Interviewer: The target is a GreA/GreB family elongation factor from Paenibacillus: MSHSLLTPAFKEALIRQLVYFDENRHILIDPLATYTHGEKKDLRSLLLEYEKRIEKLVAGFEEDLLQSRILIGSTVVLQFEGESTSEIYKIVLPDELGMEENRISCLSPLGRGLLLAKCGDPVTIRTPQGDYSVTVLANEYEEGMIGKPTVPELGGL

The starting design is an 84-residue minibinder: MSDDDFDDFDRNGIRREEFEFQLKQLEKKLEELREEFEKVKDSGDERKIDKLKKKLLRLRGRFGYVFPYIPDEDEEFISALFKQ

This is the structural model for those sequences.
């Protein structure tokens, strides 16, 4: 119909996330052996809501993309409370961490706290020693995943 | 870290080398905080202590799923830091 923000490549990446969760849910949560029962329950609820939102995107309901909500695969620019500088992280599935310092797992307190957040939202990250706030300054989806309107070349006729 | 713990992470699809890399990065950052704490712990400088506590919380947020596997000496440091 009109221009979709969801390219075929992005849809495929989202479907892979759904397949990953379907195949690995018990691996993602149950082996977090030192997490409390309450922490595991909260994580399960978050992932269920996230999967529901991904299913909507794949089905063509693009509101979360139009709102620029953070997804797994997002690169985010964060300002931590009390700091004047920012840090850049990519939110990934646990098996995508690799040897990269700026990747954070979607299962970490920071990663899961950021899922579905919007730019400008203060986000509270809860840890066993206390909470802290981070502000989302920017969210970028992976290059080539978002449909872009056609822009005439300046050198074009 | 026990062999049973490592089997669980293999089933998570996290390769042992990748998990060990993340844990080593966390331990490096904890050692940096410990060194700063040793410089200031007897100074009475509550601002510097509070800043170290905030840095520790950020590490918990970032490294949460590897944090439970830190060695006992790092856990002792964290306990001492939060006691002041």

Where do they meet?

Designer: The binder's first helix and the loop before it lie along target residues P94 to E101. Its second helix meets target L110 and strand residues including F80, Y89 and Y132. All structures and binding effects here are computed, and none has been tested experimentally.

Interviewer: What does E18V do in the first helix, where the glutamate rests on target G98?

Designer: Predicted binding is essentially unchanged, so the starting design stays. Valine touches target L97 and G98, suggesting the charge is dispensable.

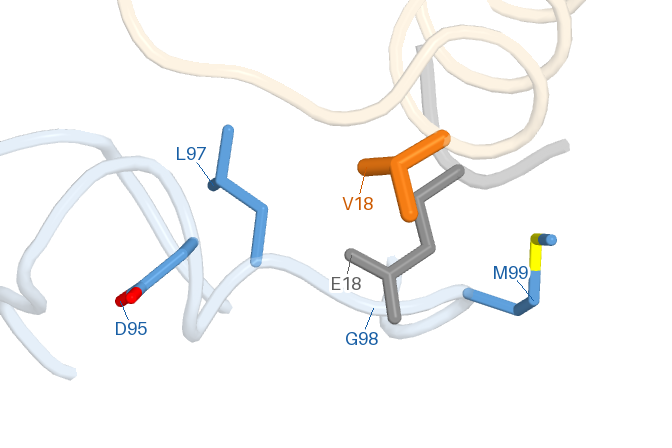
E18V near target L97 and G98, with the old side chain gray, the new one orange and target residues blue. In every panel, a dashed line is a polar contact in that particular model; only those that persist from model to model count as bonds in the text.

Interviewer: And Y65A, at a loop tyrosine lying against target L97 and S105?

Designer: It ranks higher and becomes the incumbent, the design that further mutations build on. Alanine makes no lasting contact, but binder E18 gains a hydrogen bond to the target's G98 backbone. Removing the ring may let the first helix settle better.

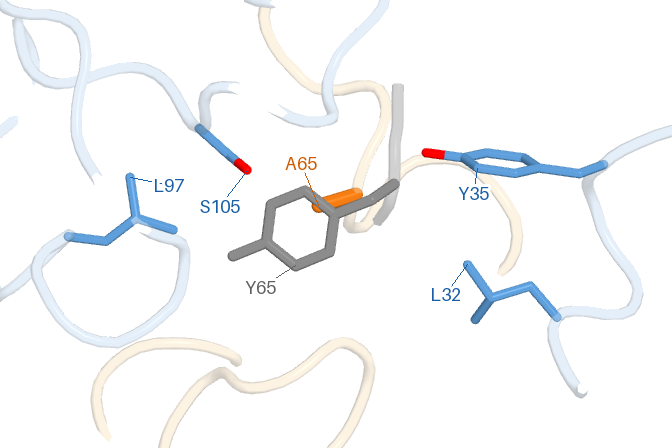
Y65A near target L97 and S105.

Interviewer: What about F6A/Q22R/G61A?

Designer: Binder F6 has no regular partner, Q22 hydrogen-bonds to the target's E100 backbone, and G61, in the second helix, bonds through its backbone to target S108 and L110. The predicted loss is large. Arginine reaches the backbone of target L97, G98 and E100, and A61 meets target L110 and Y132, but binder G13 and E18 lose their bonds to target D95 and G98. No single mutation can be blamed.

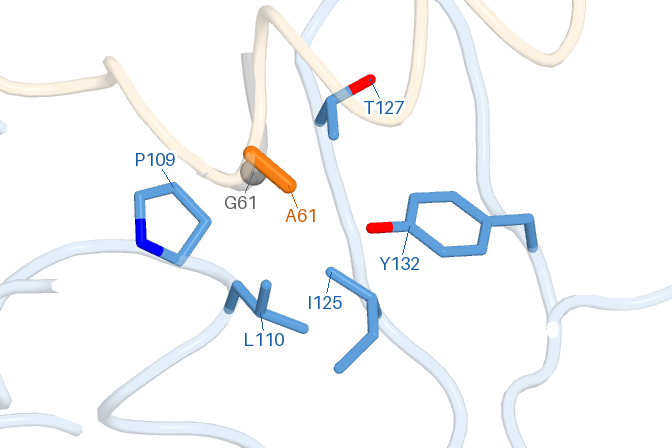
G61A near target L110 and Y132.

Interviewer: F21, in the first helix, covers target M99 and E101. How does F21I fare?

Designer: Predicted binding is reduced. Isoleucine touches target G98 and M99, and despite new contacts nearby, binder G13, I14 and E18 each lose an interaction. The branched side chain probably seats the helix differently from the flat ring.

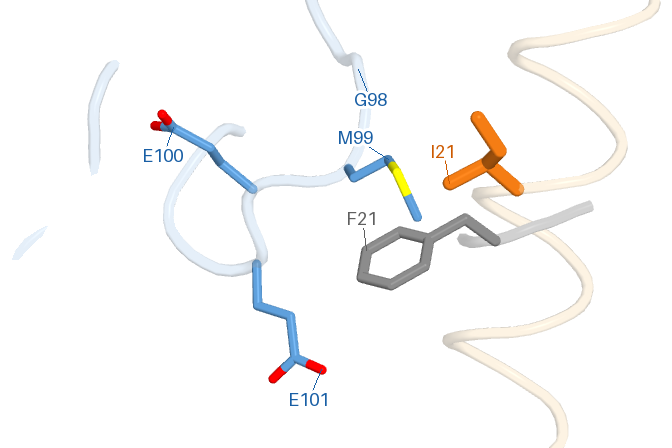
F21I near target G98 to E101.

Interviewer: What happens with G61W, at the glycine bonded to target S108 and L110?

Designer: It ranks far lower. No reliable binding arrangement emerges, plausibly because the indole cannot fit where the backbones approach so closely.

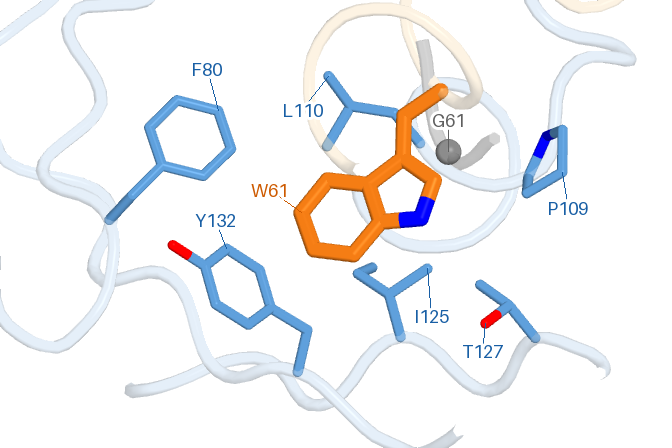
G61W near target F80, L110 and Y132.

Interviewer: And G13Y/I14M/G61S?

Designer: Besides G61, this changes the loop, where G13 makes a backbone hydrogen bond with target D95 and I14 nestles against target P94 and L97. It is a predicted loss. Tyrosine turns to target I27, L28 and L32, methionine only grazes the old partners, and serine adds a bond to target Y132. Loosening the loop's original hold may outweigh the additions.

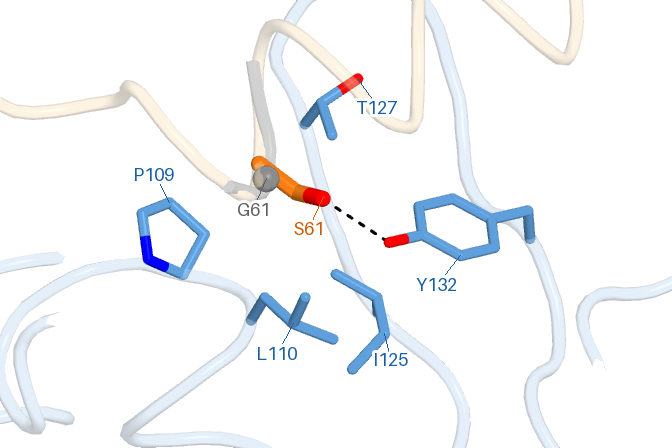
G61S near target P109, L110 and Y132.

Interviewer: How does G61L do beside target S108 and L110?

Designer: Predicted binding is greatly reduced, and the binder's placement is uncertain. Leucine favors helices, so bulk is the likelier problem.

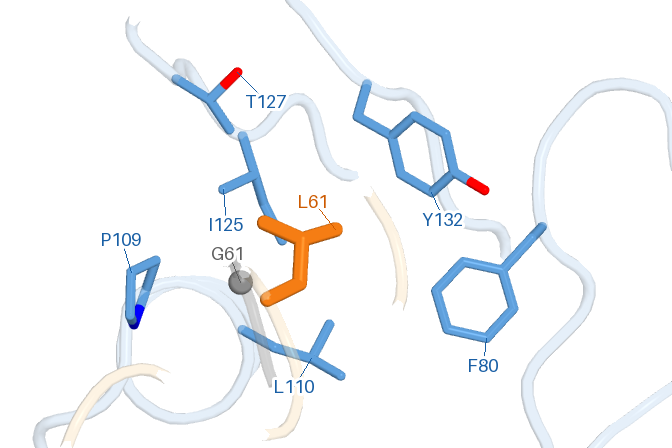
G61L near target F80, L110 and Y132.

Interviewer: What about E18S/K54L/R62I?

Designer: E18 bonds to target G98. In the second helix, K54 has no stable partner, while R62 touches target Y89 and bonds to the target's E101 backbone. This is a predicted gain, and all three join Y65A in the incumbent. Serine keeps the G98 bond, leucine meets target E81, isoleucine stays against Y89, and binder R15 picks up target D95. Nonpolar packing may suit these surfaces better than long, flexible cations, though the contributions cannot be separated.

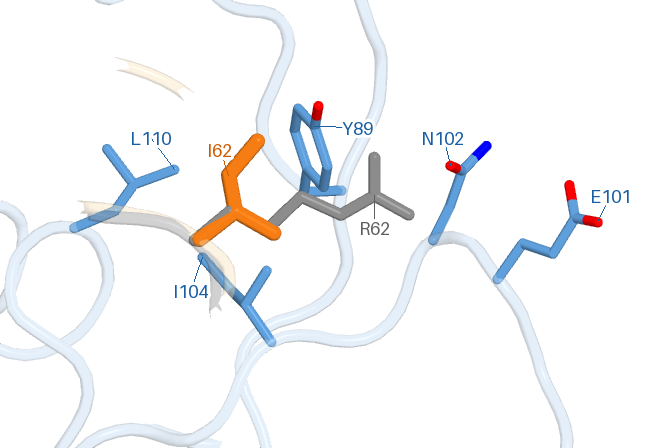
R62I near target Y89, E101 and I104.

Interviewer: And Q22R/L57K/P68N?

Designer: Q22 now just brushes target L97, E100 and R103, second-helix L57 lies on target Q129, G130 and Y132, and loop residue P68 is unengaged. The design ranks far lower, with no dependable placement. A charge at 57 might disrupt packing, but either other mutation could contribute.

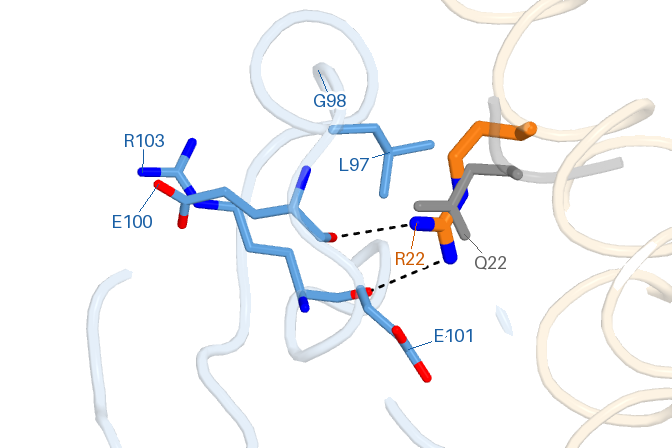
Q22R near target L97, E100 and R103.

Interviewer: I14P replaces the loop's contact with target P94 and L97. What follows?

Designer: A predicted loss. Proline keeps neither contact, probably because it reaches less far and constrains the backbone.

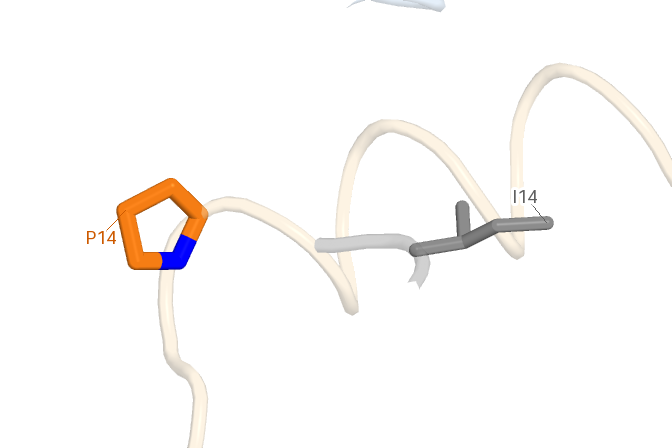
I14P, with the old binder laid onto the new pose.

Interviewer: How about G13A/Q25N/L54E?

Designer: G13 bonds to target D95, first-helix Q25 touches target E101, and L54 touches target E81. Predicted binding is sharply reduced. Asparagine retains E101, but the D95 bond disappears and binder I14 leaves target L97. E54 sits near the like charge of target E83, although binder K51 gains a salt bridge to E83. Repulsion and a displaced loop are both plausible causes.

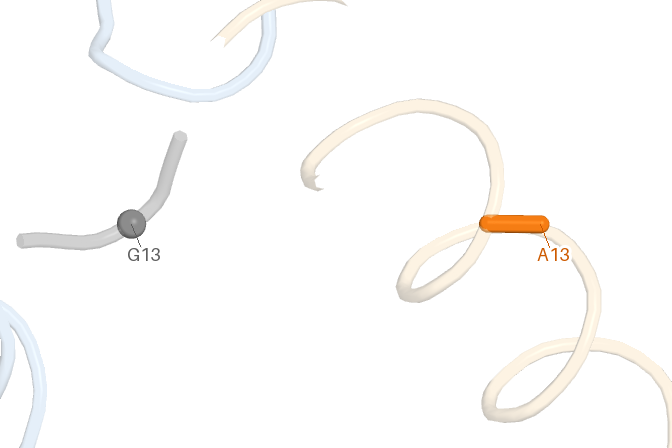
G13A, with the old binder laid onto the new pose.

Interviewer: What does G61A do alone, at the contact with target S108 and L110?

Designer: It ranks about level, so the incumbent keeps glycine. Alanine retains the L110 bond and touches target I125. A methyl group apparently fits, suggesting that the F6A/Q22R/G61A loss involves the other mutations or their combination with this one.

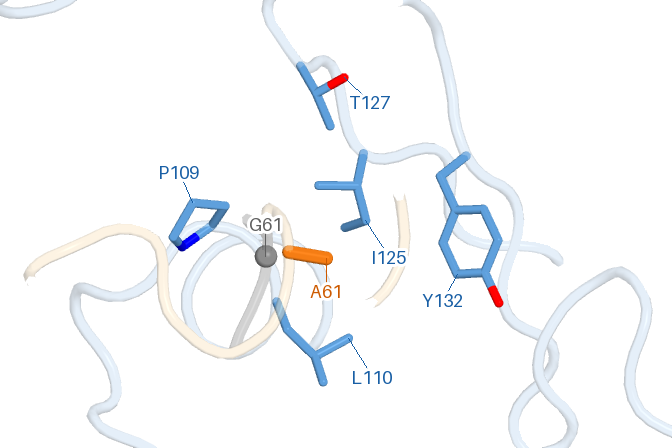
G61A near target L110 and I125.

Interviewer: And I14V/S18Q/I78T?

Designer: I14 rests on target P94 and L97, S18 bonds to target G98, and third-helix I78 skims target Q129. There is a large predicted loss. Valine and threonine hold no contacts, glutamine bonds to the target's D95 backbone instead, and binder R15 and R60 lose target D95 and P128, respectively. Shortening 14 while lengthening 18 may shift the binder.

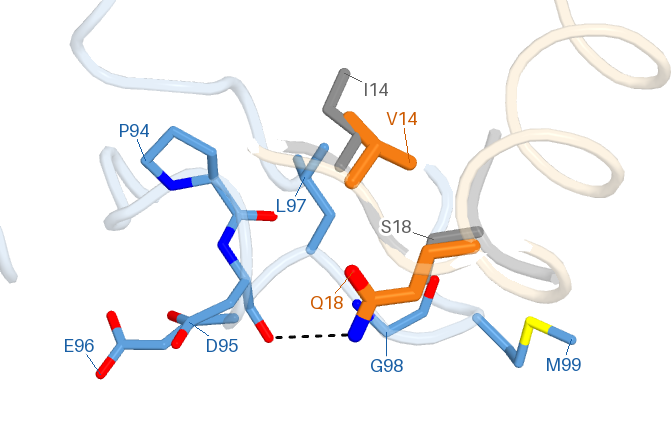
S18Q and I14V near target P94 to M99.

Interviewer: Loop residue F9 leans on target Y20 and I27. What about F9S?

Designer: Predicted binding is about the same, and F9 stays. Serine gives up both contacts, so the contacts alone don't explain the tolerance.

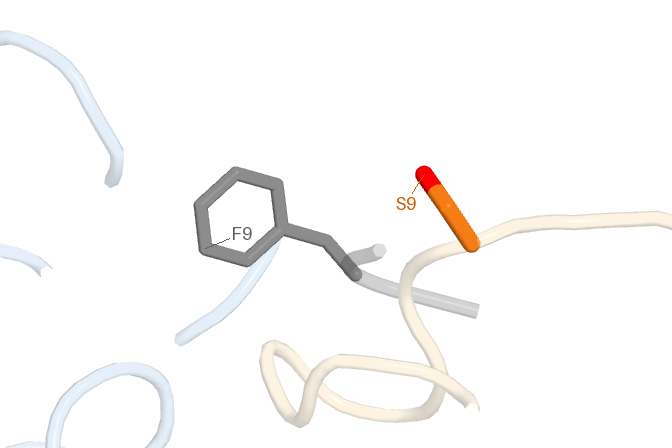
F9S, with the old binder laid onto the new pose.

Interviewer: How does F21W/Q22T/G61Y fare?

Designer: F21 spans target M99 to E101, Q22 makes only glancing contacts nearby, and G61 bonds to target S108 and L110. The design ranks far lower and cannot be placed reliably. Crowding at 61 would fit the other bulky replacements, but it isn't isolated here.

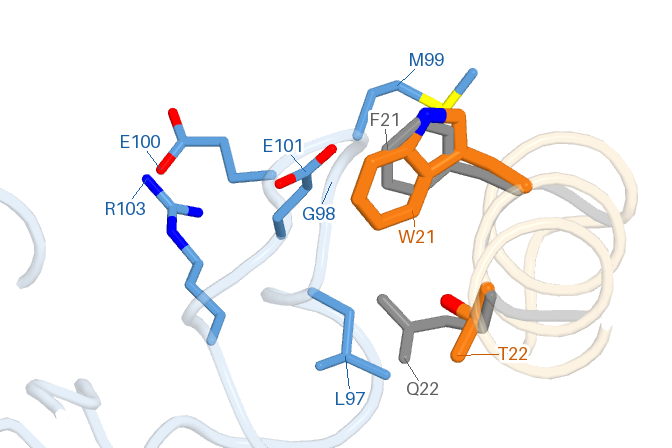
F21W and Q22T near target M99 to E101, with the variant laid onto the earlier design's pose.

Interviewer: And G13N/R15K/K51L?

Designer: G13 and R15 both engage target D95, while second-helix K51 scarcely reaches target E83. Predicted binding is reduced. Asparagine bonds to the target's I27 backbone instead, lysine only brushes D95, and leucine finds no partner. A weaker hold on D95 is a possible cause.

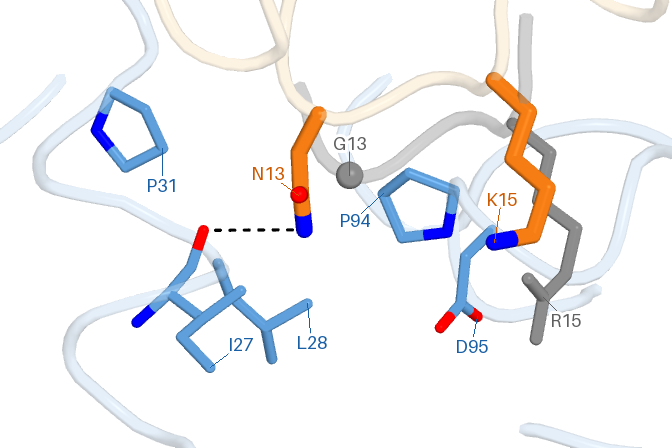
G13N and R15K near target I27 and D95.

Interviewer: What does G61F do, where glycine meets target S108 and L110?

Designer: It brings a large predicted loss, with no trustworthy model of the complex. The ring probably forces the backbones apart.

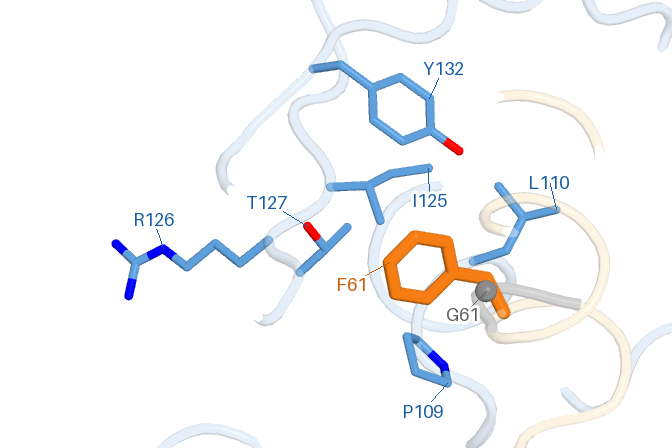
G61F near target L110, I125 and Y132.

Interviewer: Which design is best overall?

Designer: The one carrying E18S/K54L/R62I/Y65A, which ranks far higher than the start and has a confidently predicted interface: MSDDDFDDFDRNGIRRESFEFQLKQLEKKLEELREEFEKVKDSGDERKIDKLKLKLLRLRGIFGAVFPYIPDEDEEFISALFKQ

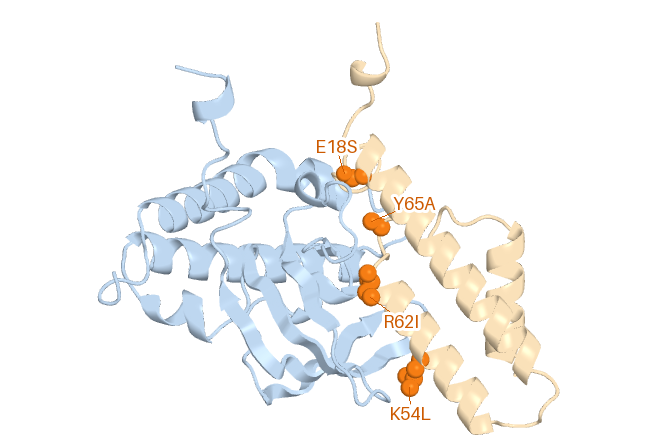
The final complex, with the target pale blue, the binder pale orange and side chains that differ from the start as orange spheres.

Interviewer: So what does this target want from a binder?

Designer: The predictions favor glycine or alanine at binder position 61, letting the backbone bond to target L110. Around it, they favor a design with nonpolar L54, L57 and I62 and an R58 salt bridge to target E83, though none of these is tested alone. Along target P94 to E101, they favor isoleucine at 14, phenylalanine at 21 and probably glycine at 13. Position 18 accepts serine, valine or glutamate, and 65 does better with alanine than tyrosine. They argue against bulk at 61, changes that pull the loop off target P94, D95 and L97, and, more tentatively, a negative charge beside target E83.